# Side-chain swaps in a minibinder for a mycobacterial Clp R domain protein

The target was a Clp R domain-containing protein from Mycobacterium.

Target sequence: MLSSDGITSRDLAWALTQLGSAAKRALRRAHDEAYHRQNDHISSLHLLLALMAERSDPVVRALQSRTNGLSALTAAVEEAQGPQRTPRFIHLVYAPNAKSIVFHAARRSKAVGSTDTTPAHMWWALSRHPHSRAGALLFHFDQLDYVERLTQKPF

Starting binder: MDAPVAFVEREFGPTDNVTPFELERLSDDVAMVLARDPTGTILYFFLKDEDSGDFYFLGLDPEDDD

Modelled complex:
Amino acid sequence: MLSSDGITSRDLAWALTQLGSAAKRALRRAHDEAYHRQNDHISSLHLLLALMAERSDPVVRALQSRTNGLSALTAAVEEAQGPQRTPRFIHLVYAPNAKSIVFHAARRSKAVGSTDTTPAHMWWALSRHPHSRAGALLFHFDQLDYVERLTQKPF
Amino acid sequence: MDAPVAFVEREFGPTDNVTPFELERLSDDVAMVLARDPTGTILYFFLKDEDSGDFYFLGLDPEDDD
Repeated sequence: MLSSDGITSRDLAWALTQLGSAAKRALRRAHDEAYHRQNDHISSLHLLLALMAERSDPVVRALQSRTNGLSALTAAVEEAQGPQRTPRFIHLVYAPNAKSIVFHAARRSKAVGSTDTTPAHMWWALSRHPHSRAGALLFHFDQLDYVERLTQKPF
Repeated sequence: MDAPVAFVEREFGPTDNVTPFELERLSDDVAMVLARDPTGTILYFFLKDEDSGDFYFLGLDPEDDD
């Protein structure tokens, strides 16, 4: 289990420099999802939804192969984020767990010798935050340990 | 004028602080704009779109302790 304690804005800045193309697309989507719902923060749920949206991703394909796992999880995440709203303000702050997930994904990437942070590293980090909203939903749908096992080794 | 600074000036004002917005390029693909005032510093994050080459806004975070 990974803690969000002590993750600074500069730690997040560094983690952003480590993102590969697919991880950048995921983070941009997470921001856009929060913006279009006028949520207070960019949260772990936004990250989870964004990662699930990449259908070609090996973790997503593995989740799709489990009976009713991905469909029900997607519906639960979308409901938890709330309705679409007319955007009025773009002042979105990263929630502590969202910062921690992005930071630890970058640390994981370095620990396994990858050139950049990939969605697999973000899935791994997400699985290591069971206390986050996203981690709790993954656990509820019996996917948390499965995601951790899938991401223990590079694909 | 740098596009990320212009974006922050347009969308977030001028601020009440007396310090100009500062641009920091962290890599070819990542930039941030710093807004400093007596209450603290806010970091505004931008990523470069690989297709257009334009920076797009990616949220912000207050910096703890300067």

All structures and binding outcomes here were predicted from modelled interfaces, not measured.

## The sheet face

The starting binder served as the first template, and the first variant made the swaps L26→D/E63→A. L26 had rested against target A13 and T17, while E63 had formed a salt bridge with target R10. With these swaps in place, the target was predicted to be engaged worse than by the template. D26 lost contact and A63 only grazed target S9, so either the hydrophobic contact or the charge pair may have been missed.

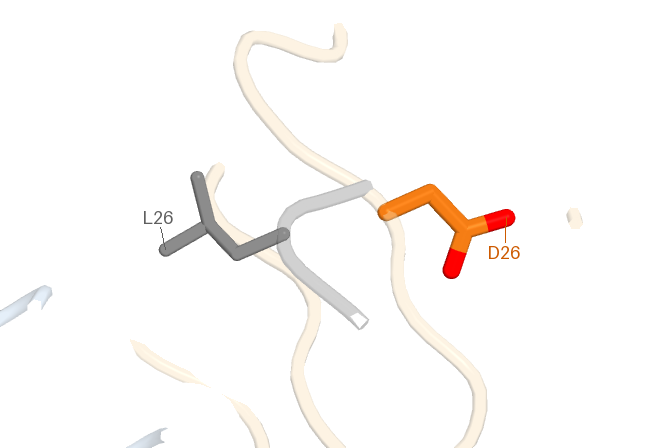
L26→D, with the old binder overlaid on the new pose and no target residue near enough to draw; close-ups show old side chains gray, new ones orange and target residues blue. These views use one predicted model apiece and draw its polar contacts as dashes; the description keeps to bonds found in a majority of the models.

L26→V/F57→R altered that leucine and a phenylalanine lying against target I90. The predicted effect on binding was strongly negative. V26 kept the leucine's partners, whereas R57 traded nonpolar packing for backbone-mediated hydrogen bonds with target H31 and I90, probably a poor exchange.

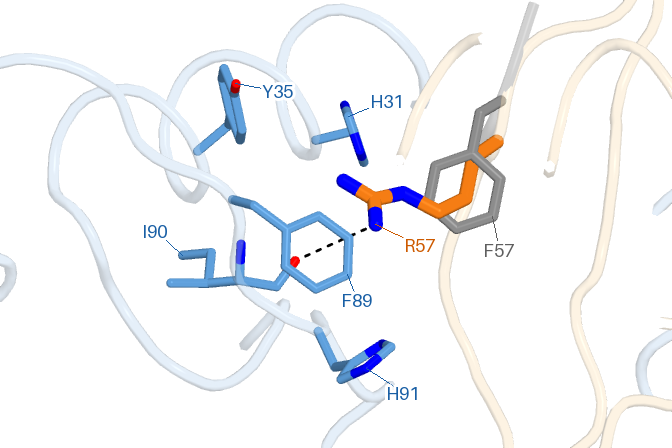
F57→R near target H31, F89, I90 and H91.

L43→F/F45→N/Y56→H replaced residues touching, respectively, target S9, the target's L12–A13–L16 patch and target R28. These swaps made for a worse predicted binder. F43 added target R10 and H56 hydrogen-bonded to R28, but N45 reached only L16. A small polar amide plausibly covered the hydrophobic patch poorly.

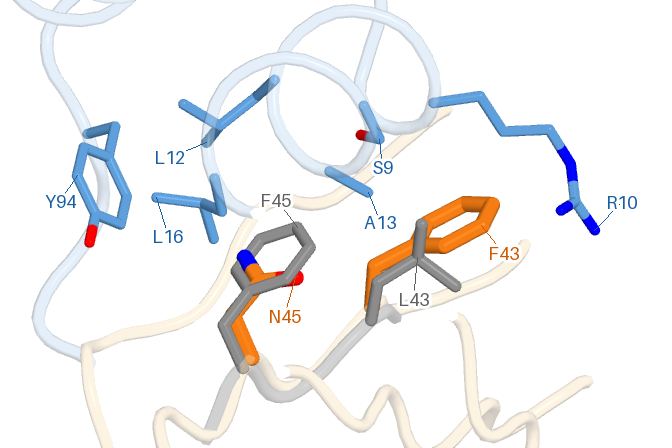
F45→N/L43→F beside target S9, R10, L12, A13 and L16.

E24→K/V30→S changed a salt-bridge partner of target R10 and a valine against target L16 and T17. The pair was roughly binding-neutral in the model. K24 put like charge near R10 and S30 merely brushed the valine's partners, suggesting that neither original contact was essential.

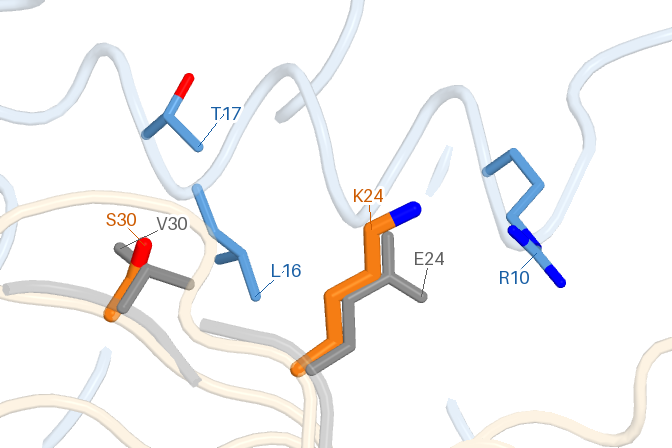
V30→S/E24→K with target R10, L16 and T17.

F12→D/L26→F/V30→I involved a ring against target I90 and H91, plus the two residues over target A13, L16 and T17. The variant was predicted to bind far worse. F26 and I30 retained their partners, while D12 kept only I90. Placing a carboxylate against that hydrophobic residue may have been costly, although crowding by F26 could not be excluded.

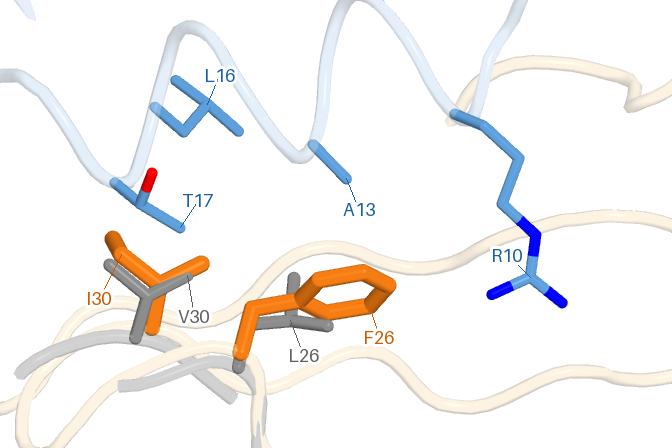
V30→I/L26→F facing target R10, A13, L16 and T17.

L47→M/D61→W replaced a leucine against target K24 and an aspartate that hydrogen-bonded to target S9 and paired with target K99. Predicted affinity fell sharply. M47 still met K24, and W61 spread over target S9, V93, Y94 and K99 without either polar bond. Added bulk apparently could not replace complementary charge, though the swaps were not separated.

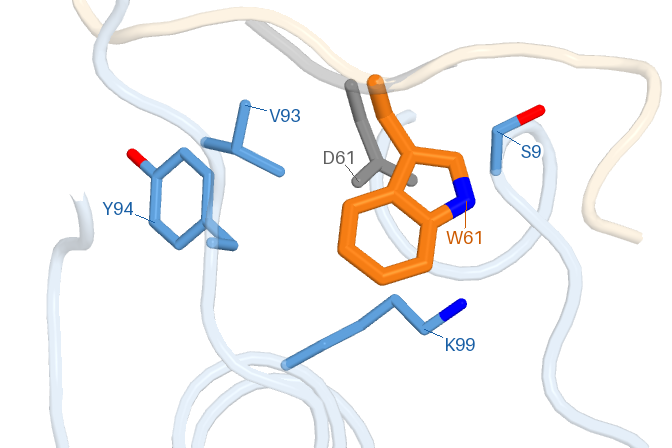
D61→W among target S9, V93, Y94 and K99.

## Around target S9 and the neighbouring helix

M1→S/P62→F changed the noncontacting first residue and a proline that touched target V93 and made a backbone hydrogen bond with target S9. The target was now predicted to be engaged better, and this variant became the template. S1 stayed clear, F62 kept V93 but lost the hydrogen bond, and binder F45 gained target Y94. Improved hydrophobic packing was plausible, but neither swap was tested alone.

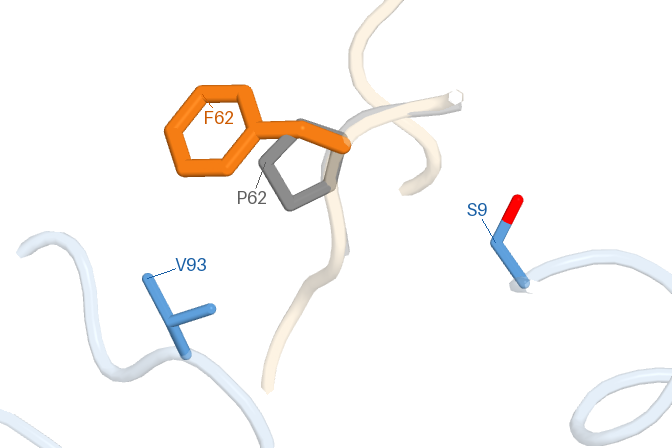
P62→F beside target S9 and V93.

D16→E/L43→H combined an aspartate away from the target with the leucine on target S9. The predicted effect was about neutral, so the template stayed. E16 remained free and H43 hydrogen-bonded to S9, a gain perhaps offset by binder E63 losing its salt bridge to target R10.

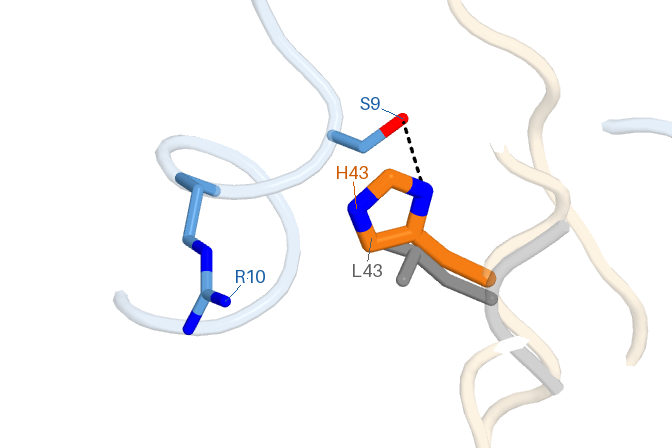
L43→H near target S9 and R10.

E11→Q/E24→D/F45→V altered contacts with target F89, target R10 and the hydrophobic patch, respectively. The swaps made for a much worse predicted binder. Q11 kept F89, D24 lost R10, and V45 retained only target L16. Since even lysine had been tolerated at binder position 24, the uncovered patch seemed the likelier cause.

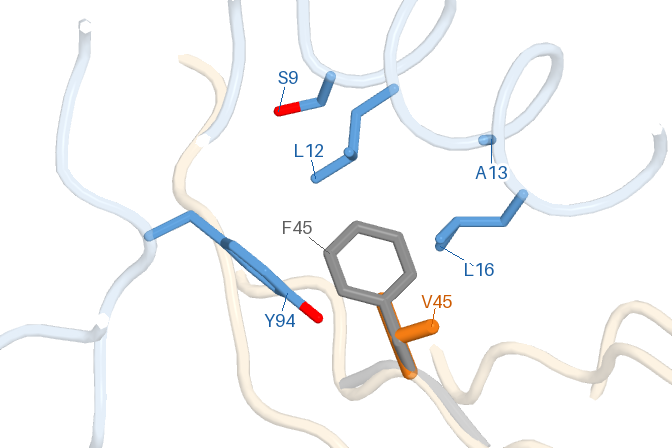
F45→V with target L12, A13, L16 and Y94.

D29→S/D49→K/E50→A removed salt bridges from D29 to target K24 and from D49 to target R28, along with E50's hydrogen bond to target S21. This severely hindered predicted binding. The model could not place the variant reliably, so its contacts were unknown. Removing acids and adding a lysine opposite basic residues probably spoiled the charge match.

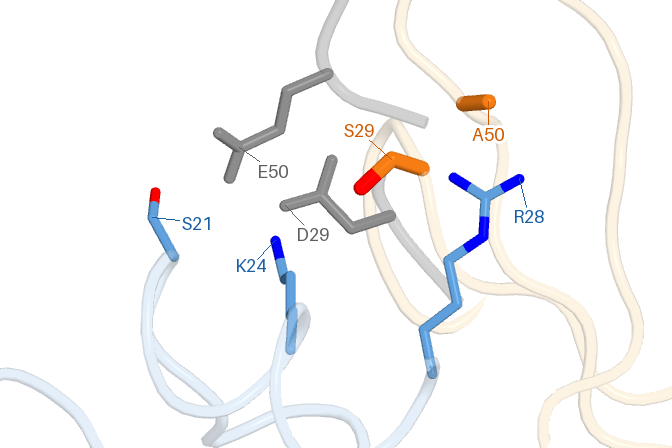
E50→A/D29→S, overlaid on the earlier design's pose, near target S21, K24 and R28.

L43→F/F45→L revisited the residues on target S9 and the hydrophobic patch. The variant was predicted to bind much as the template did and was not kept. F43 reached target S9 and R10, while L45 held target L12, L16 and Y94. Unlike asparagine or valine, leucine still reached L12, suggesting that hydrophobic reach mattered more than aromaticity.

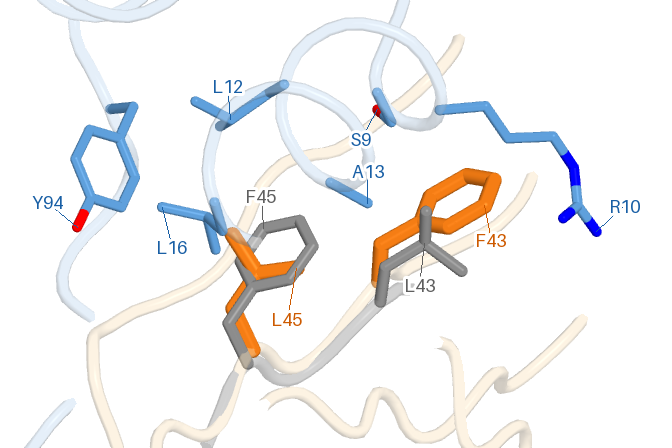
F45→L/L43→F with target S9, R10, L12, L16 and Y94.

## The loops and rim

T15→R/L23→A/L43→H changed two noncontacting residues and the leucine beside target S9. Predicted affinity stayed about level, and the template was unchanged. A23 remained clear and H43 touched S9 without a hydrogen bond. R15 bonded to the backbone of target F89 but approached target R88, where repulsion may have cancelled the benefit.

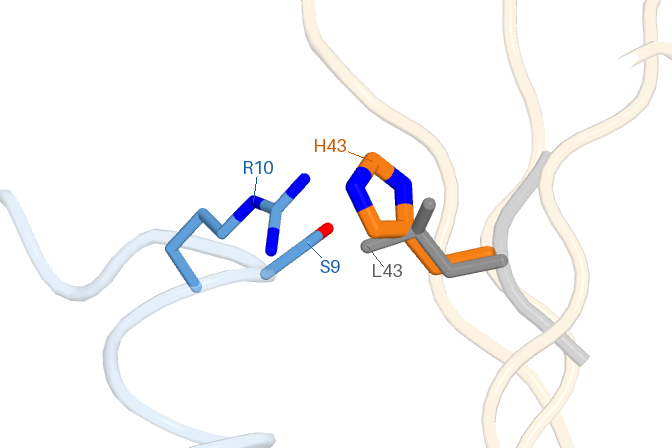
L43→H alongside target S9 and R10.

D37→S/Y44→F replaced an aspartate outside the interface and a tyrosine that grazed target H91. The target was predicted to be engaged about as well as by the template, which was retained. Neither new residue held a contact, consistent with little having been at stake.

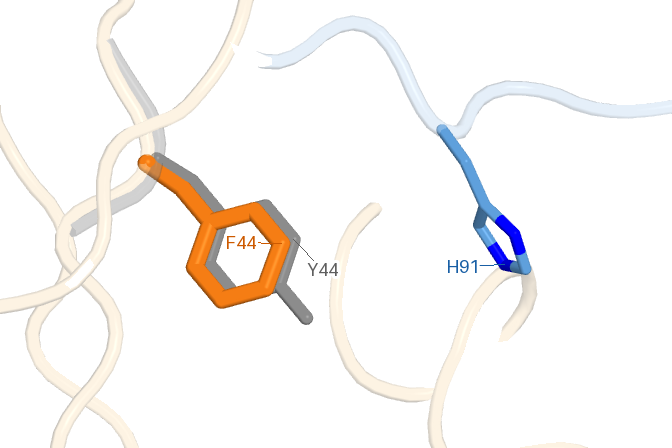
Y44→F near target H91.

E24→M/L47→V changed the partners of target R10 and target K24, respectively. The predicted effect was negative. M24 lost contact, V47 touched target K24 and R28, and binder F12 and F45 lost target I90 and Y94, respectively. Given the earlier tolerance at position 24, altered packing seemed a likelier explanation than the missing salt bridge.

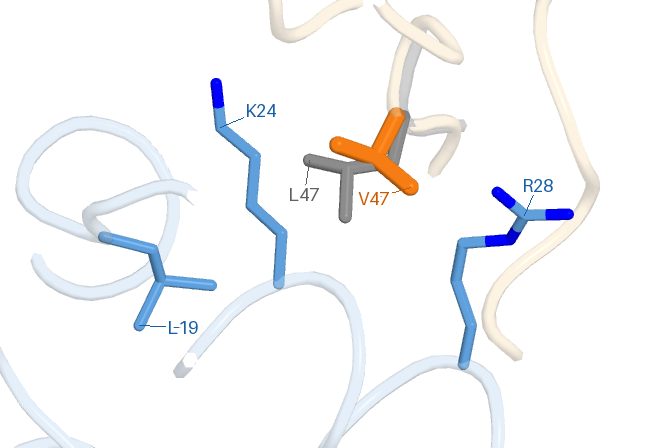
L47→V among target L19, K24 and R28.

P14→E/T15→R/L43→H altered two noncontacting loop residues and, again, the leucine on target S9. These swaps made for a better predicted binder, which became the template. H43 hydrogen-bonded to S9, and R15 bonded to the backbone of target F89 while lying against target R88 despite their like charges. E14 made no contact. The other two swaps had appeared together in a neutral variant, so E14 may have helped position the loop, but no swap could be credited alone.

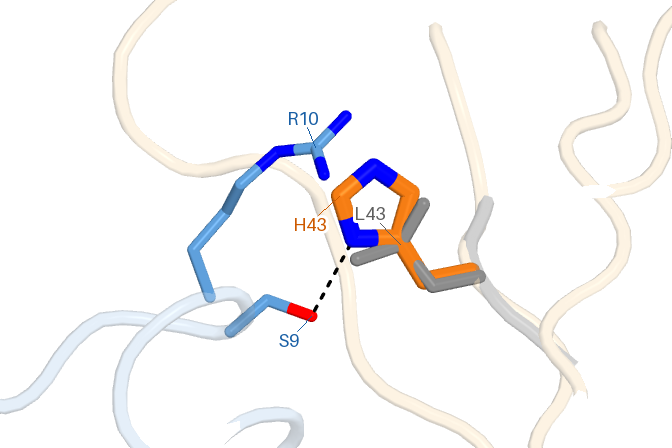
L43→H next to target S9 and R10.

A3→R/K48→R/Y56→V changed two residues clear of the target and the tyrosine on target R28. The set was approximately binding-neutral in the model and was not adopted. Neither arginine made contact, and V56 still met R28, suggesting that a ring was unnecessary there.

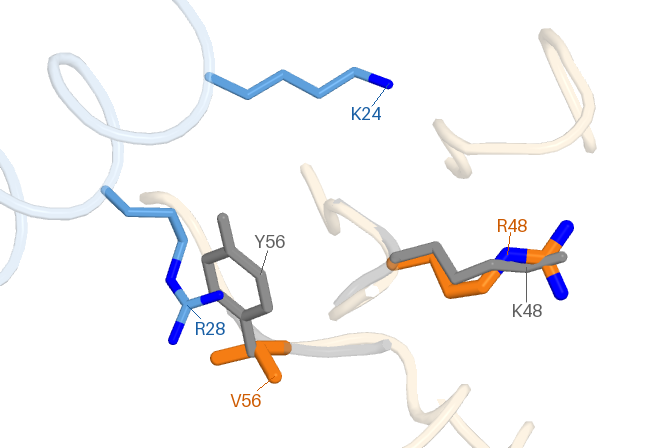
Y56→V/K48→R near target K24 and R28.

D2→K/A3→R/D37→S involved only residues without target contacts. The variant was predicted to bind about the same, leaving the template in place. The new side chains also stayed clear, which probably explained why the added positive charge mattered little.

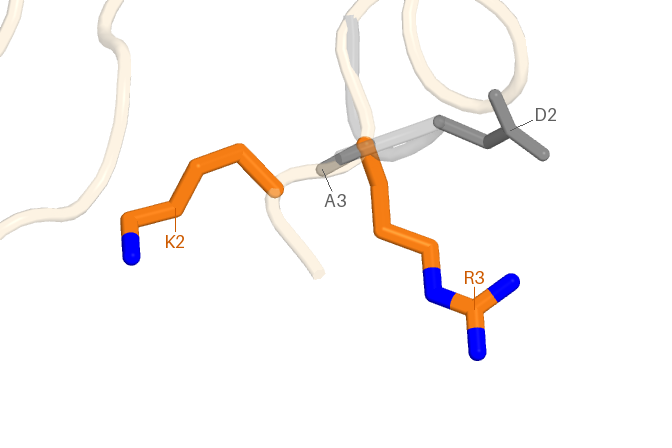
D2→K/A3→R, with the old binder overlaid on the new pose and no target residue near enough to draw.

A3→R/D16→E/V30→I changed a noncontacting alanine, an aspartate now touching target H91, and the valine on target L16 and T17. Predicted affinity was essentially flat, and the swaps were not kept. R3 stayed free while E16 and I30 preserved their contacts, as expected of conservative replacements.

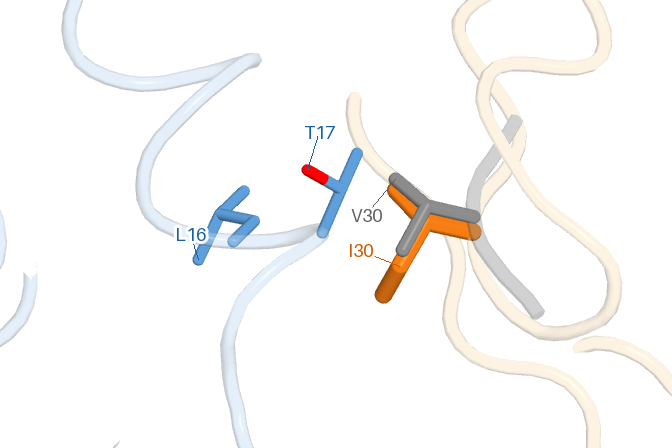
V30→I against target L16 and T17.

## The interface as a whole

The best design carried M1→S/P14→E/T15→R/L43→H/P62→F. It had a confidently modelled interface and was predicted to bind better than the starting binder.

Final binder: SDAPVAFVEREFGERDNVTPFELERLSDDVAMVLARDPTGTIHYFFLKDEDSGDFYFLGLDFEDDD

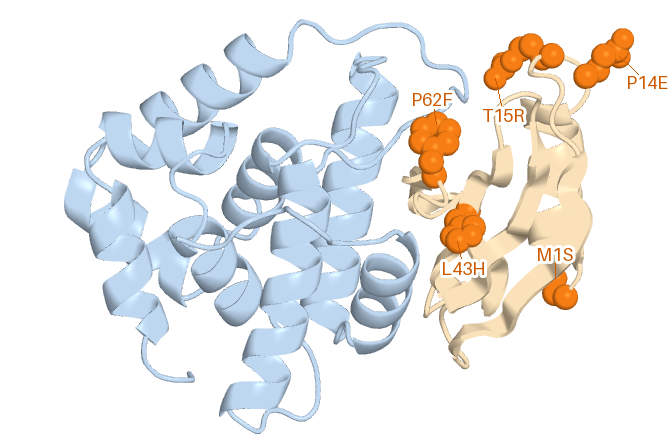
The final complex, with the target pale blue, the binder pale orange and side chains differing from the start shown as orange spheres.

Because swaps came in groups, preferences at single positions remained inferences. The predictions favored a large hydrophobic residue, phenylalanine or leucine, at binder position 45 over target L12 and L16. They also favored retaining binder L26 and L47 against the target's helical face, and binder F12 and F57 against the target's F89–H91 loop. Binder L58 and L60, never varied, supplied backbone hydrogen bonds to the target's L92–Y94 stretch.

Around this core, the predictions favored acids at binder positions 29, 49 and 61, facing target K24, R28 and K99, with binder E50 bonding to target S21. Binder E14, R15, H43 and F62 belonged to the favored combinations, while positions 24, 30 and 56 tolerated varied side chains. The changes to avoid were small or polar residues at 45, charges at 12, 26 or 57, and loss of the acids facing target K24, R28 and K99.